# Substitutions in a minibinder against a Paenibacillaceae N-acetyltransferase

The target is an N-acetyltransferase from Paenibacillaceae.

Target sequence: MKKSIGDYIDNFSLVNLTQGYRIEEFQCSIAEYKSFLKEQALEFQELNISRTFLLINKMNADIVAYMALVSDSIRLSIDERTTHFPEKIMFPNFPAIKIGKLAVSSIYQQEYKGIGSLMIELARGIAQEVDDSVACKFITVDEDIENDEHVTDFYYKNNVVLNEEFNKGKRRTISMRLNIFDDPQAAVQEDTA

Starting binder sequence: MKIKATLKLKAKSKTKVLVFFITPDELSASMVEVDGETVTVEGEAKVDETAYVLVAVQGKLKAFKVAEDAVVNVFSDTVNGVSVEITVEEIED

This is the structural model for those sequences.
């Protein structure tokens, strides 16, 4: 039976990616996400394209999970705006933080549950801190429709919903959003598939 | 049996705090801002096995086991400068 977050989390810490972490040893189920951490994440930080956060096992320096965050803007239909704002807002684009990549170590995923859900909520916390200086209303996610079909289910179970306006046309990705100020809702503890 | 966990959070300066309520199958999270005044956060859990409260402050994480087969009454700690006091009580279903 997999361990729940409370059983293991005191040994973990969320940190910014810097040189010296064992990124070459990271394994996950999606090859693109594995190669991003190994080959691009540090460079993208130097170029100010993304910021990568690591969940680290303090006892051995293993990378348990990572996520890459990027500034974003999301387009909402008039109907979608009414779910998030008390008054009518006449412009369509709103500030966001995108989870560009989120991956859980395949080793840790076998014995530990809820790591992915924890990462989403930590991203929400980061976005709320950013909002103190630069307005941020949403977390966004773009998923390639050719990725594992269970990845979309993972986000849905973590209260991330589809963006109807963005998804009207034919696209290779599915756009999703989370209002970072919504009241807490229970999420099923699941990892990315 | 049901429990109610009540957190009292205090910090000397504006600090955002994530509070998670965790059972074997579910995680729920809330964000609160603490700035000098004590902020209270509450959660309920049905106790079959274990329940935890997790507090996260700027990447520092601390879990408190608030339920097992028996009720544990009070926790007190500091998580990255945020004072955390948790009181646990039994309640009727």
């Amino acid at each position: 039976m997999k361990k729940s977050i409370g059983d293991y989390i005191d040994n973990f810490s969320l940190v910014n990616l810097t040189q010296g972490y064992r990124i070459e040893e990271f394994q996950c189920s999606i090859a693109e996400y594995k190669s991003f951490l190994k080959e691009q994440a540090l460079e993208f930080q130097e170029l100010n394209i993304s910021r990568t956060f690591l969940l680290i096992n303090k006892m051995n320096a293993d990378i348990v999970a990572y996520m890459a965050l990027v500034s974003d803007s999301i387009r909402l239909s008039i109907d979608e705006r009414t779910t998030h704002f008390p008054e009518k807002i006449m412009f369509p684009n709103f500030p966001a933080i995108k989870i560009g990549k989120l991956a859980v170590s395949s080793i840790y995923q076998q014995e530990y549950k809820g790591i992915g859900s924890l990462m989403i909520e930590l991203a929400r916390g980061i976005a709320q801190e950013v909002d103190d200086s630069v307005a941020c209303k949403f977390i966004t996610v773009d998923e390639d429709i050719e990725n594992d079909e269970h990845v979309t289910d993972f986000y849905y179970k973590n209260n991330v919903v589809l963006n109807e306006e963005f998804n009207k046309g034919k696209r290779r990705t599915i756009s999703m959003r989370l209002n970072i100020f919504d009241d807490p809702q229970a999420a099923v503890q699941e990892d990315t598939a | 049996m049901k429990i109610k966990a009540t957190l009292k959070l205090k910090a000397k300066s504006k600090t955002k705090v994530l509070v998670f309520f965790i059972t074997p199958d579910e995680l729920s999270a809330s964000m609160v801002e603490v700035d000098g005044e004590t902020v209270t956060v509450e959660g309920e859990a049905k106790v079959d096995e274990t329940a935890y409260v997790l507090v996260a402050v700027q990447g520092k994480l601390k879990a408190f086991k608030v339920a097992e087969d028996a009720v544990v009454n009070v926790f007190s700690d500091t998580v990255n400068g945020v004072s955390v006091e948790i009181t646990v009580e039994e309640i009727e279903d």

All structures and binding effects described here are computed, not measured.

## Step 1: L27P and L54Y

The starting binder is the first working design. Its L27, on strand 3, lies against target I5 and Q189 and forms a backbone hydrogen bond with A187. Binder L54, on strand 5, touches target I9.

With proline and tyrosine in these places, the binder is predicted to bind far more weakly, and the model cannot place it reliably. Proline lacks an amide hydrogen and suits strands poorly, so it may disrupt the backbone pairing, while the larger tyrosine could crowd target I9.

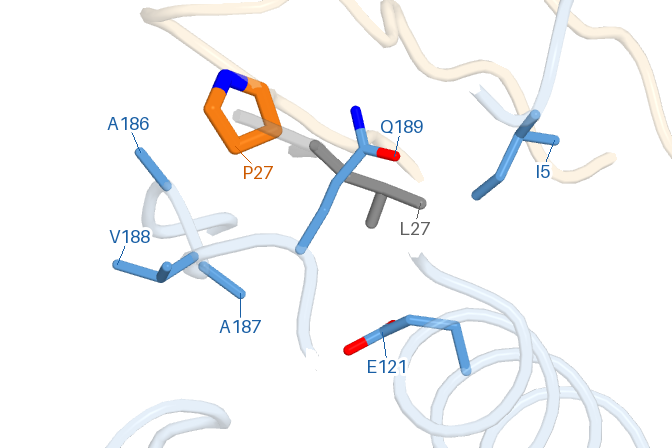
L27P overlaid on the earlier pose near target I5, A187 and Q189, with the old side chain gray, the new one orange and target residues blue. The close-ups each come from a single predicted structure, whose polar contacts are dashed; some don't hold up in repeat predictions, and the text doesn't count them.

## Step 2: E26Y and L61W

Binder E26, in a loop, hydrogen-bonds through its backbone to target Q189. On binder strand 6, L61 rests against target I9 and F12.

The pair is expected to reduce affinity sharply. No dependable bound arrangement emerges, so the new contacts are unknown. Tryptophan may be too bulky for the hydrophobic patch that leucine occupies, though the loop substitution could also be responsible.

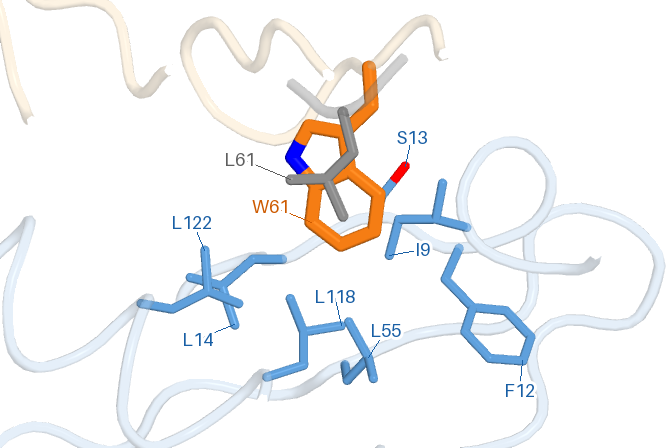
L61W among target I9, F12, L14, L118 and L122.

## Step 3: M31L and G59N

M31, on binder strand 3, reaches G125 and Q128 of a target helix. The backbone of binder loop residue G59 hydrogen-bonds to target S13 and L14.

This variant is much less likely to bind, by the model, and its position on the target is uncertain. Glycine allows backbone angles that other residues adopt less readily, which the loop may need. Branched leucine may also fit the helix less well than flexible methionine.

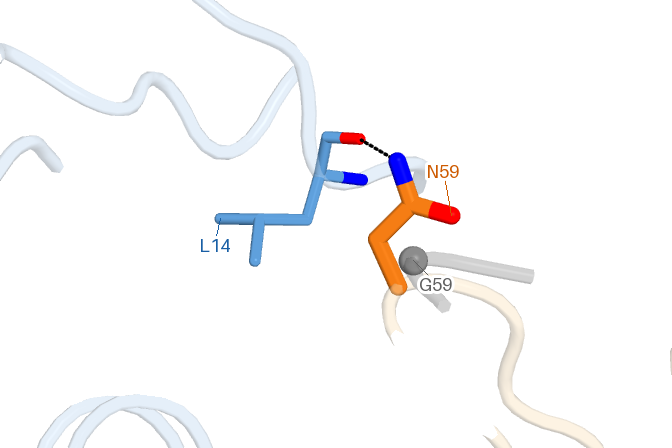
G59N beside target L14.

## Step 4: D25T and Y52S

Binder loop residue D25 forms a salt bridge with target K113 and pairs its backbone with that of Q189. Y52, on binder strand 5, covers target G6 and D7 and hydrogen-bonds to D7.

The result is expected to be a far weaker binder, with no trustworthy pose. Threonine cannot make the salt bridge, and serine offers little of the ring's surface. Either loss could explain the decline.

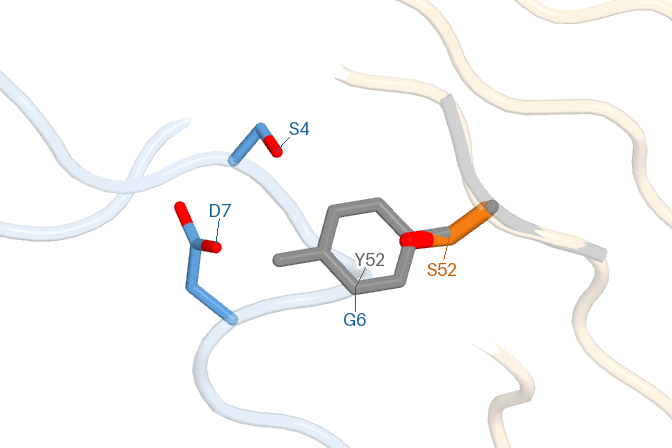
Y52S superimposed on the earlier pose, next to target S4, G6 and D7.

## Step 5: D25E and L27F

These substitutions enlarge two binder residues while keeping their character: acidic D25, paired with target K113, and hydrophobic L27, against target I5 and Q189.

The variant is predicted to bind worse, and the model does not settle on a complex. The decline is smaller than in the preceding steps, perhaps because charge and hydrophobicity survive, but at least one of the larger side chains seems to fit poorly.

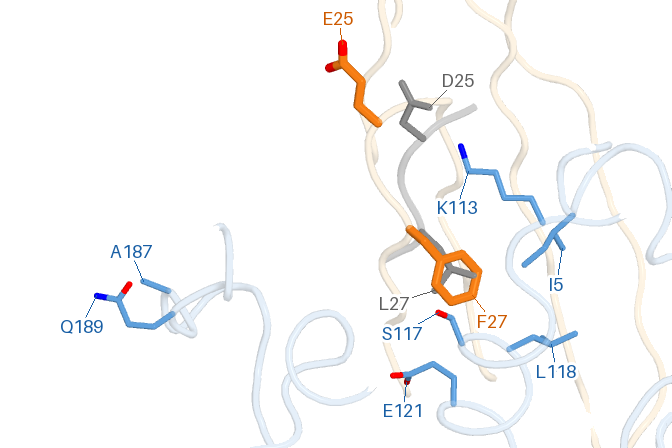
L27F and D25E with target I5, K113, S117, E121 and Q189.

## Step 6: L27V and M31T

Both positions lie on binder strand 3, where L27 meets target I5 and Q189, and M31 meets target G125 and Q128.

Shortening them is expected to reduce affinity greatly. No reliable contacts can be read from the prediction. Valine and threonine generally favor strands, so lost reach toward the target seems a likelier cause than damage to the strand.

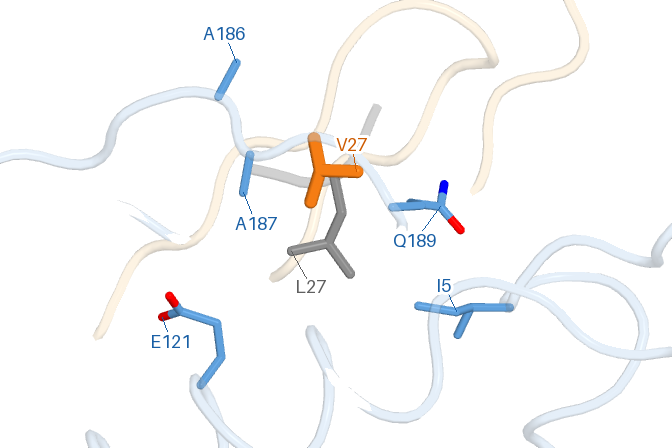
L27V laid over the earlier pose, near target I5, E121, A187 and Q189.

## Step 7: L18Q and P24D

L18, on binder strand 2, sits against target L122 and G125. Binder P24, in a loop, makes a backbone hydrogen bond to target K113.

This variant is predicted to bind much more tightly and becomes the working design, carrying both substitutions forward. Binder Q18 still touches target G125 and now hydrogen-bonds to the backbone of E121, while binder D24 keeps the bond to target K113. Glutamine may help fix the strand against the helix, and aspartate adds negative charge near a lysine. Their contributions cannot be separated.

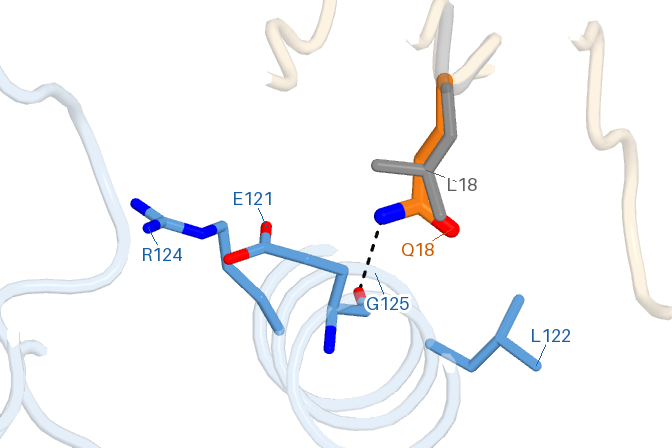
L18Q facing target E121, L122, R124 and G125.

## Step 8: M31L and Y52H

In the new working design, binder M31 contacts target G125 and Q128. Binder Y52 lies over target G6 and hydrogen-bonds to D7.

The variant is expected to be a weaker binder. Leucine keeps target Q128 but loses G125, and histidine stays on target G6 without bonding to D7. Each shorter replacement does only part of its predecessor's job, which plausibly accounts for the decline.

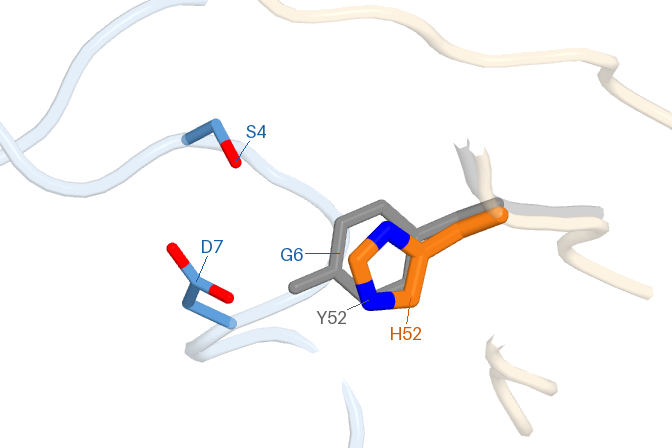
Y52H beside target S4, G6 and D7.

## Step 9: Y52N and K62A

Binder Y52, over target G6 and D7, changes together with K62, a binder strand 6 residue that forms a salt bridge with target D10.

The binder is now predicted to bind far worse. Asparagine touches only target G6, and alanine makes no consistent contact. Binder K16 gains a hydrogen bond to the backbone of target Q128, but binder G59 and A63 lose their backbone bonds to target L14 and D10. The original side chains may help hold this whole edge in place.

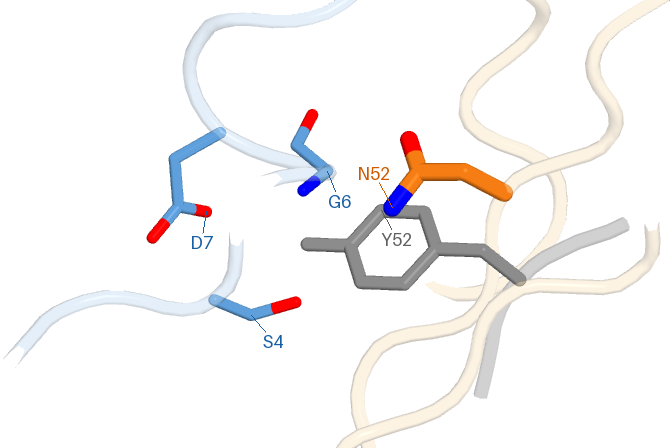
Y52N with target S4, G6 and D7.

## Step 10: M31E and Y52E

Glutamate replaces both binder M31, against target G125 and Q128, and binder Y52, against target G6 and D7.

By the model, this design is far less likely to bind, and no clear docking is found. Both new charges would lie near acidic parts of the target, around E129 and D7, so repulsion may compound the loss of nonpolar contact.

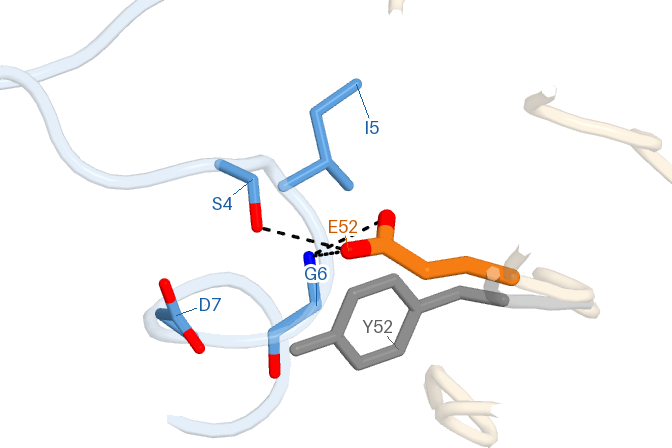
Y52E near target S4, I5, G6 and D7.

## Step 11: Y52L and Q58N

Binder Y52 covers target G6 and bonds to D7, whereas binder loop residue Q58 only grazes target E129.

Together the substitutions are expected to reduce affinity severely, and the bound geometry is unresolved. Leucine has neither a flat face nor a hydroxyl, which suggests that hydrophobicity alone is insufficient at position 52. An effect of Q58N on the loop cannot be excluded.

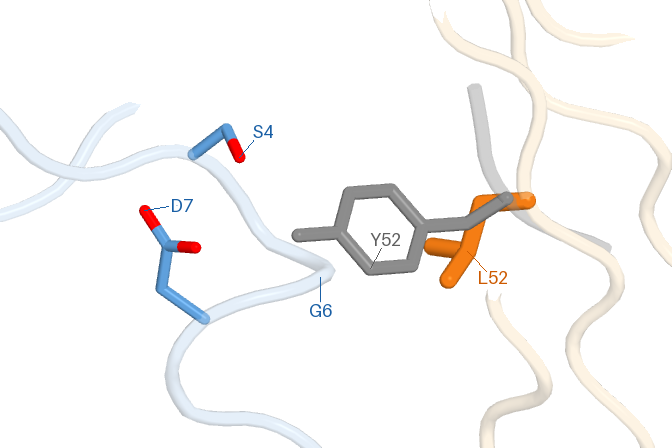
Y52L alongside target S4, G6 and D7.

## Step 12: K14A and Y52R

K14, in a binder loop, has marginal contact with target D132. Binder Y52 again starts on target G6, bonded to D7.

The variant is predicted to bind much more weakly. Alanine has no lasting contact, while arginine lies on target G6 and hydrogen-bonds to its backbone. Elsewhere, binder G59 loses its bond to target L14, and binder K62 its salt bridge to target D10. Arginine's local bond may come at the expense of the neighboring fit.

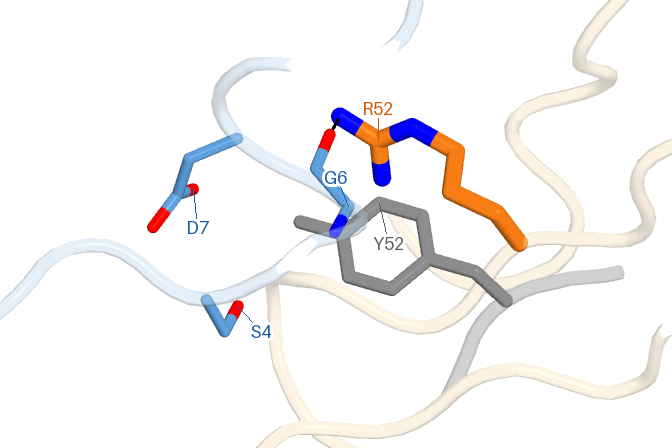
Y52R next to target S4, G6 and D7.

## Step 13: Q18S and A63K

Binder Q18 bonds to the backbone of target E121 and touches G125. A63, on binder strand 6, sits against target G6 and bonds through its backbone to D10.

A far weaker binder is expected, with no convincing placement on the target. Serine is probably too short to reproduce glutamine's bond, and lysine may not fit where alanine approaches the helix so closely.

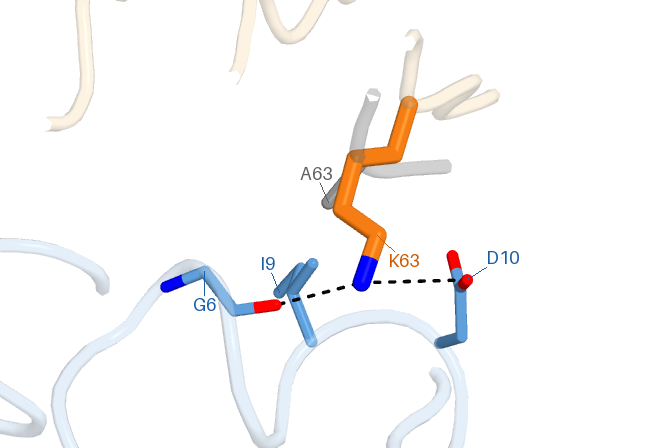
A63K with target G6, I9 and D10.

## Step 14: Y52E and K62Y

These substitutions replace the binder's partners for two target aspartates: Y52, hydrogen-bonded to D7, and K62, salt-bridged to D10.

The design is much less likely to bind, by the model, and its pose is too uncertain to interpret. Adding an acid while removing a base probably makes this face a poor match for the acidic target helix.

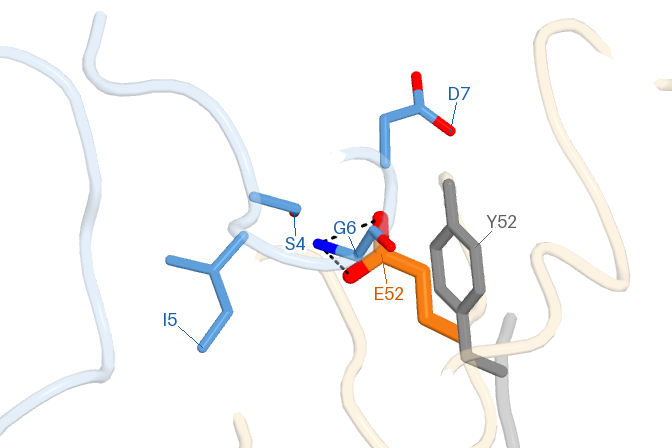
Y52E beside target S4, I5, G6 and D7.

## Step 15: F20H and M31N

F20, on binder strand 2, presses against target L118 and E121. Binder M31 meets G125 and Q128 farther along the same target helix.

Making both polar is expected to reduce affinity by a wide margin. The model offers no firm complex. Histidine and asparagine are costlier to bury without hydrogen-bond partners, so the substitutions may remove useful nonpolar cover from this helix.

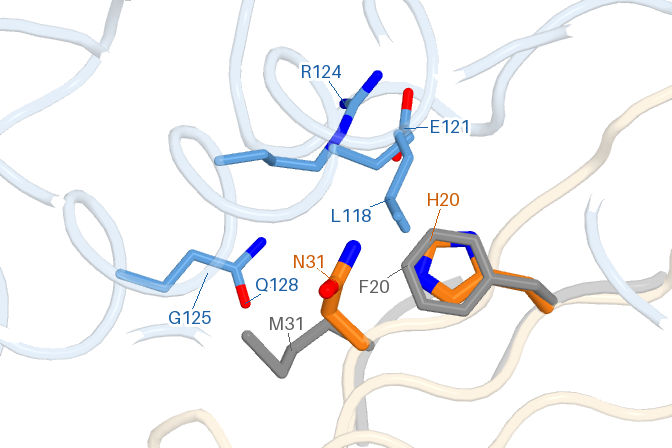
M31N and F20H with target L118, E121, R124, G125 and Q128.

## Step 16: Y52E and K62R

Binder Y52, on target G6 and D7, becomes glutamate, while binder K62, paired with target D10, becomes arginine.

This variant is predicted to bind worse, and its pose shifts. Glutamate hydrogen-bonds to target S4 and the G6 backbone, and arginine retains the D10 salt bridge. Binder K65 gains a salt bridge to target D7, and binder D25 and L27 settle against target K113 and E121. However, binder F20 leaves target L118, and binder D24 loses its bond to target K113.

The loss is milder than in step 14, which differs only at position 62. Arginine therefore serves better than tyrosine in this background, probably through its charge.

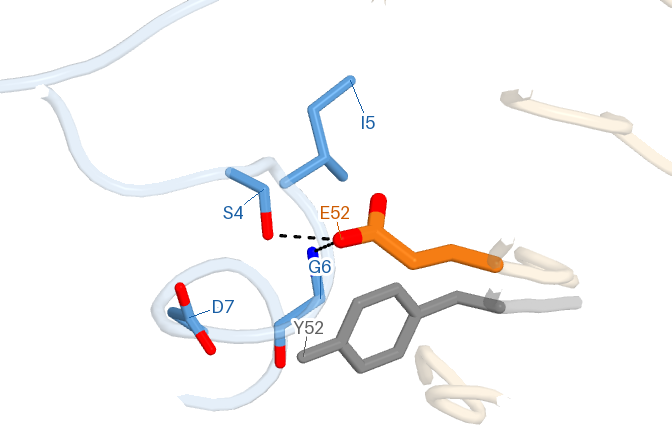
Y52E shown with target S4, I5, G6 and D7.

## Step 17: K16A and E33F

K16, on binder strand 2, lies along target Q128 and E129 and forms a salt bridge with D132. E33, on binder strand 3, holds a negative charge close to that same aspartate.

The variant is predicted to bind far better and becomes the working design. Alanine touches target E129, and phenylalanine covers E129 and D132. Binder F20 gains contact with target L122, and binder A29 a backbone hydrogen bond to target R124, while binder Q18 and M31 leave target G125. Relieving repulsion and adding a broad ring may outweigh the lost salt bridge, although neither substitution is tested alone.

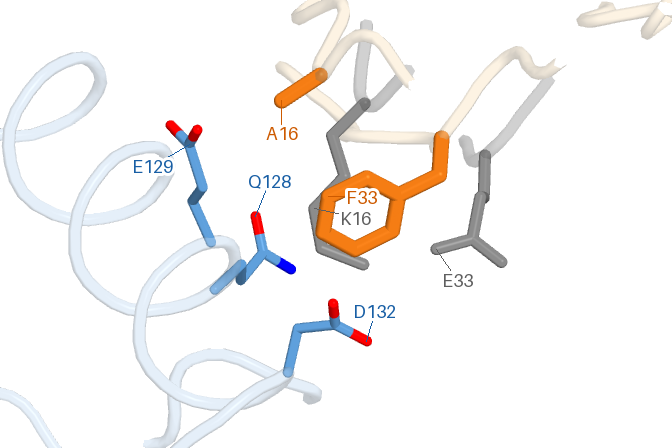
K16A and E33F facing target Q128, E129 and D132.

## Step 18: F20H and L27V

Binder F20 now contacts target L118, E121 and L122. Binder L27 lies against target S117 and E121, with its backbone still paired to A187.

Relative to the working design, this variant is predicted to bind far more weakly, and no credible pose results. As in steps 6 and 15, smaller or more polar side chains may leave the hydrophobic contact incomplete.

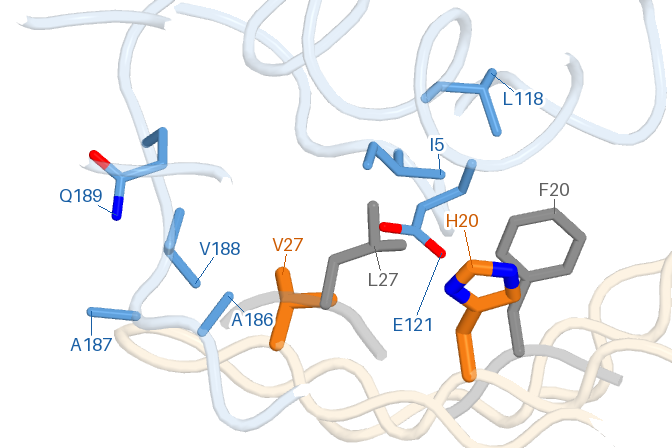
L27V and F20H near target I5, L118, E121 and A187.

## The resulting design and what the target favors

The best design overall comes from step 17. It carries K16A, L18Q, P24D and E33F, and is predicted to bind much more tightly than the starting binder, with a confidently modelled interface.

Final binder sequence: MKIKATLKLKAKSKTAVQVFFITDDELSASMVFVDGETVTVEGEAKVDETAYVLVAVQGKLKAFKVAEDAVVNVFSDTVNGVSVEITVEEIED

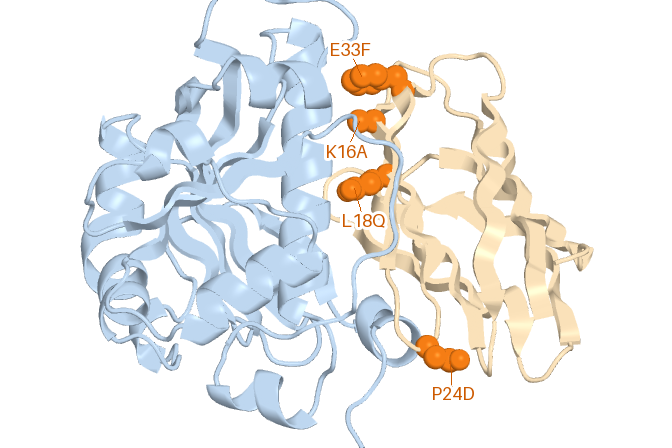
The whole final complex, with the target pale blue, the binder pale orange and side chains that differ from the start as orange spheres.

Because substitutions come in pairs, most preferences at single positions are inferences. Along the target helix from S117 to D132, the predictions favor substantial nonpolar side chains at binder F20, L27 and M31, with Q18 reaching the backbone of target E121. Near target E129 and D132, they favor a small residue at binder position 16 combined with an aromatic one at 33. Binder K14 supplies the salt bridge to target D132 in the final model.

On the target helix from I5 to D10, the predictions favor binder Y52, whose ring can cover target G6 while it bonds to D7. Every variant that replaces it is predicted to bind worse. Binder I22, L54 and L61 provide aliphatic contact with target I5 and I9, and binder A63 stays small. A positive residue at binder position 62 appears helpful, although its salt bridge is not among the final contacts.

Backbone hydrogen bonds complete the interface, linking binder residues 23 to 27 with target K113, A187 and Q189, and binder G59 with target L14. The predictions favor keeping that glycine, along with binder D24 and D25 beside target K113. They argue against proline in strand 3, extra bulk at binder positions 54, 61 and 63, polar replacements at 20 and 31, and acids facing target D7 or D132.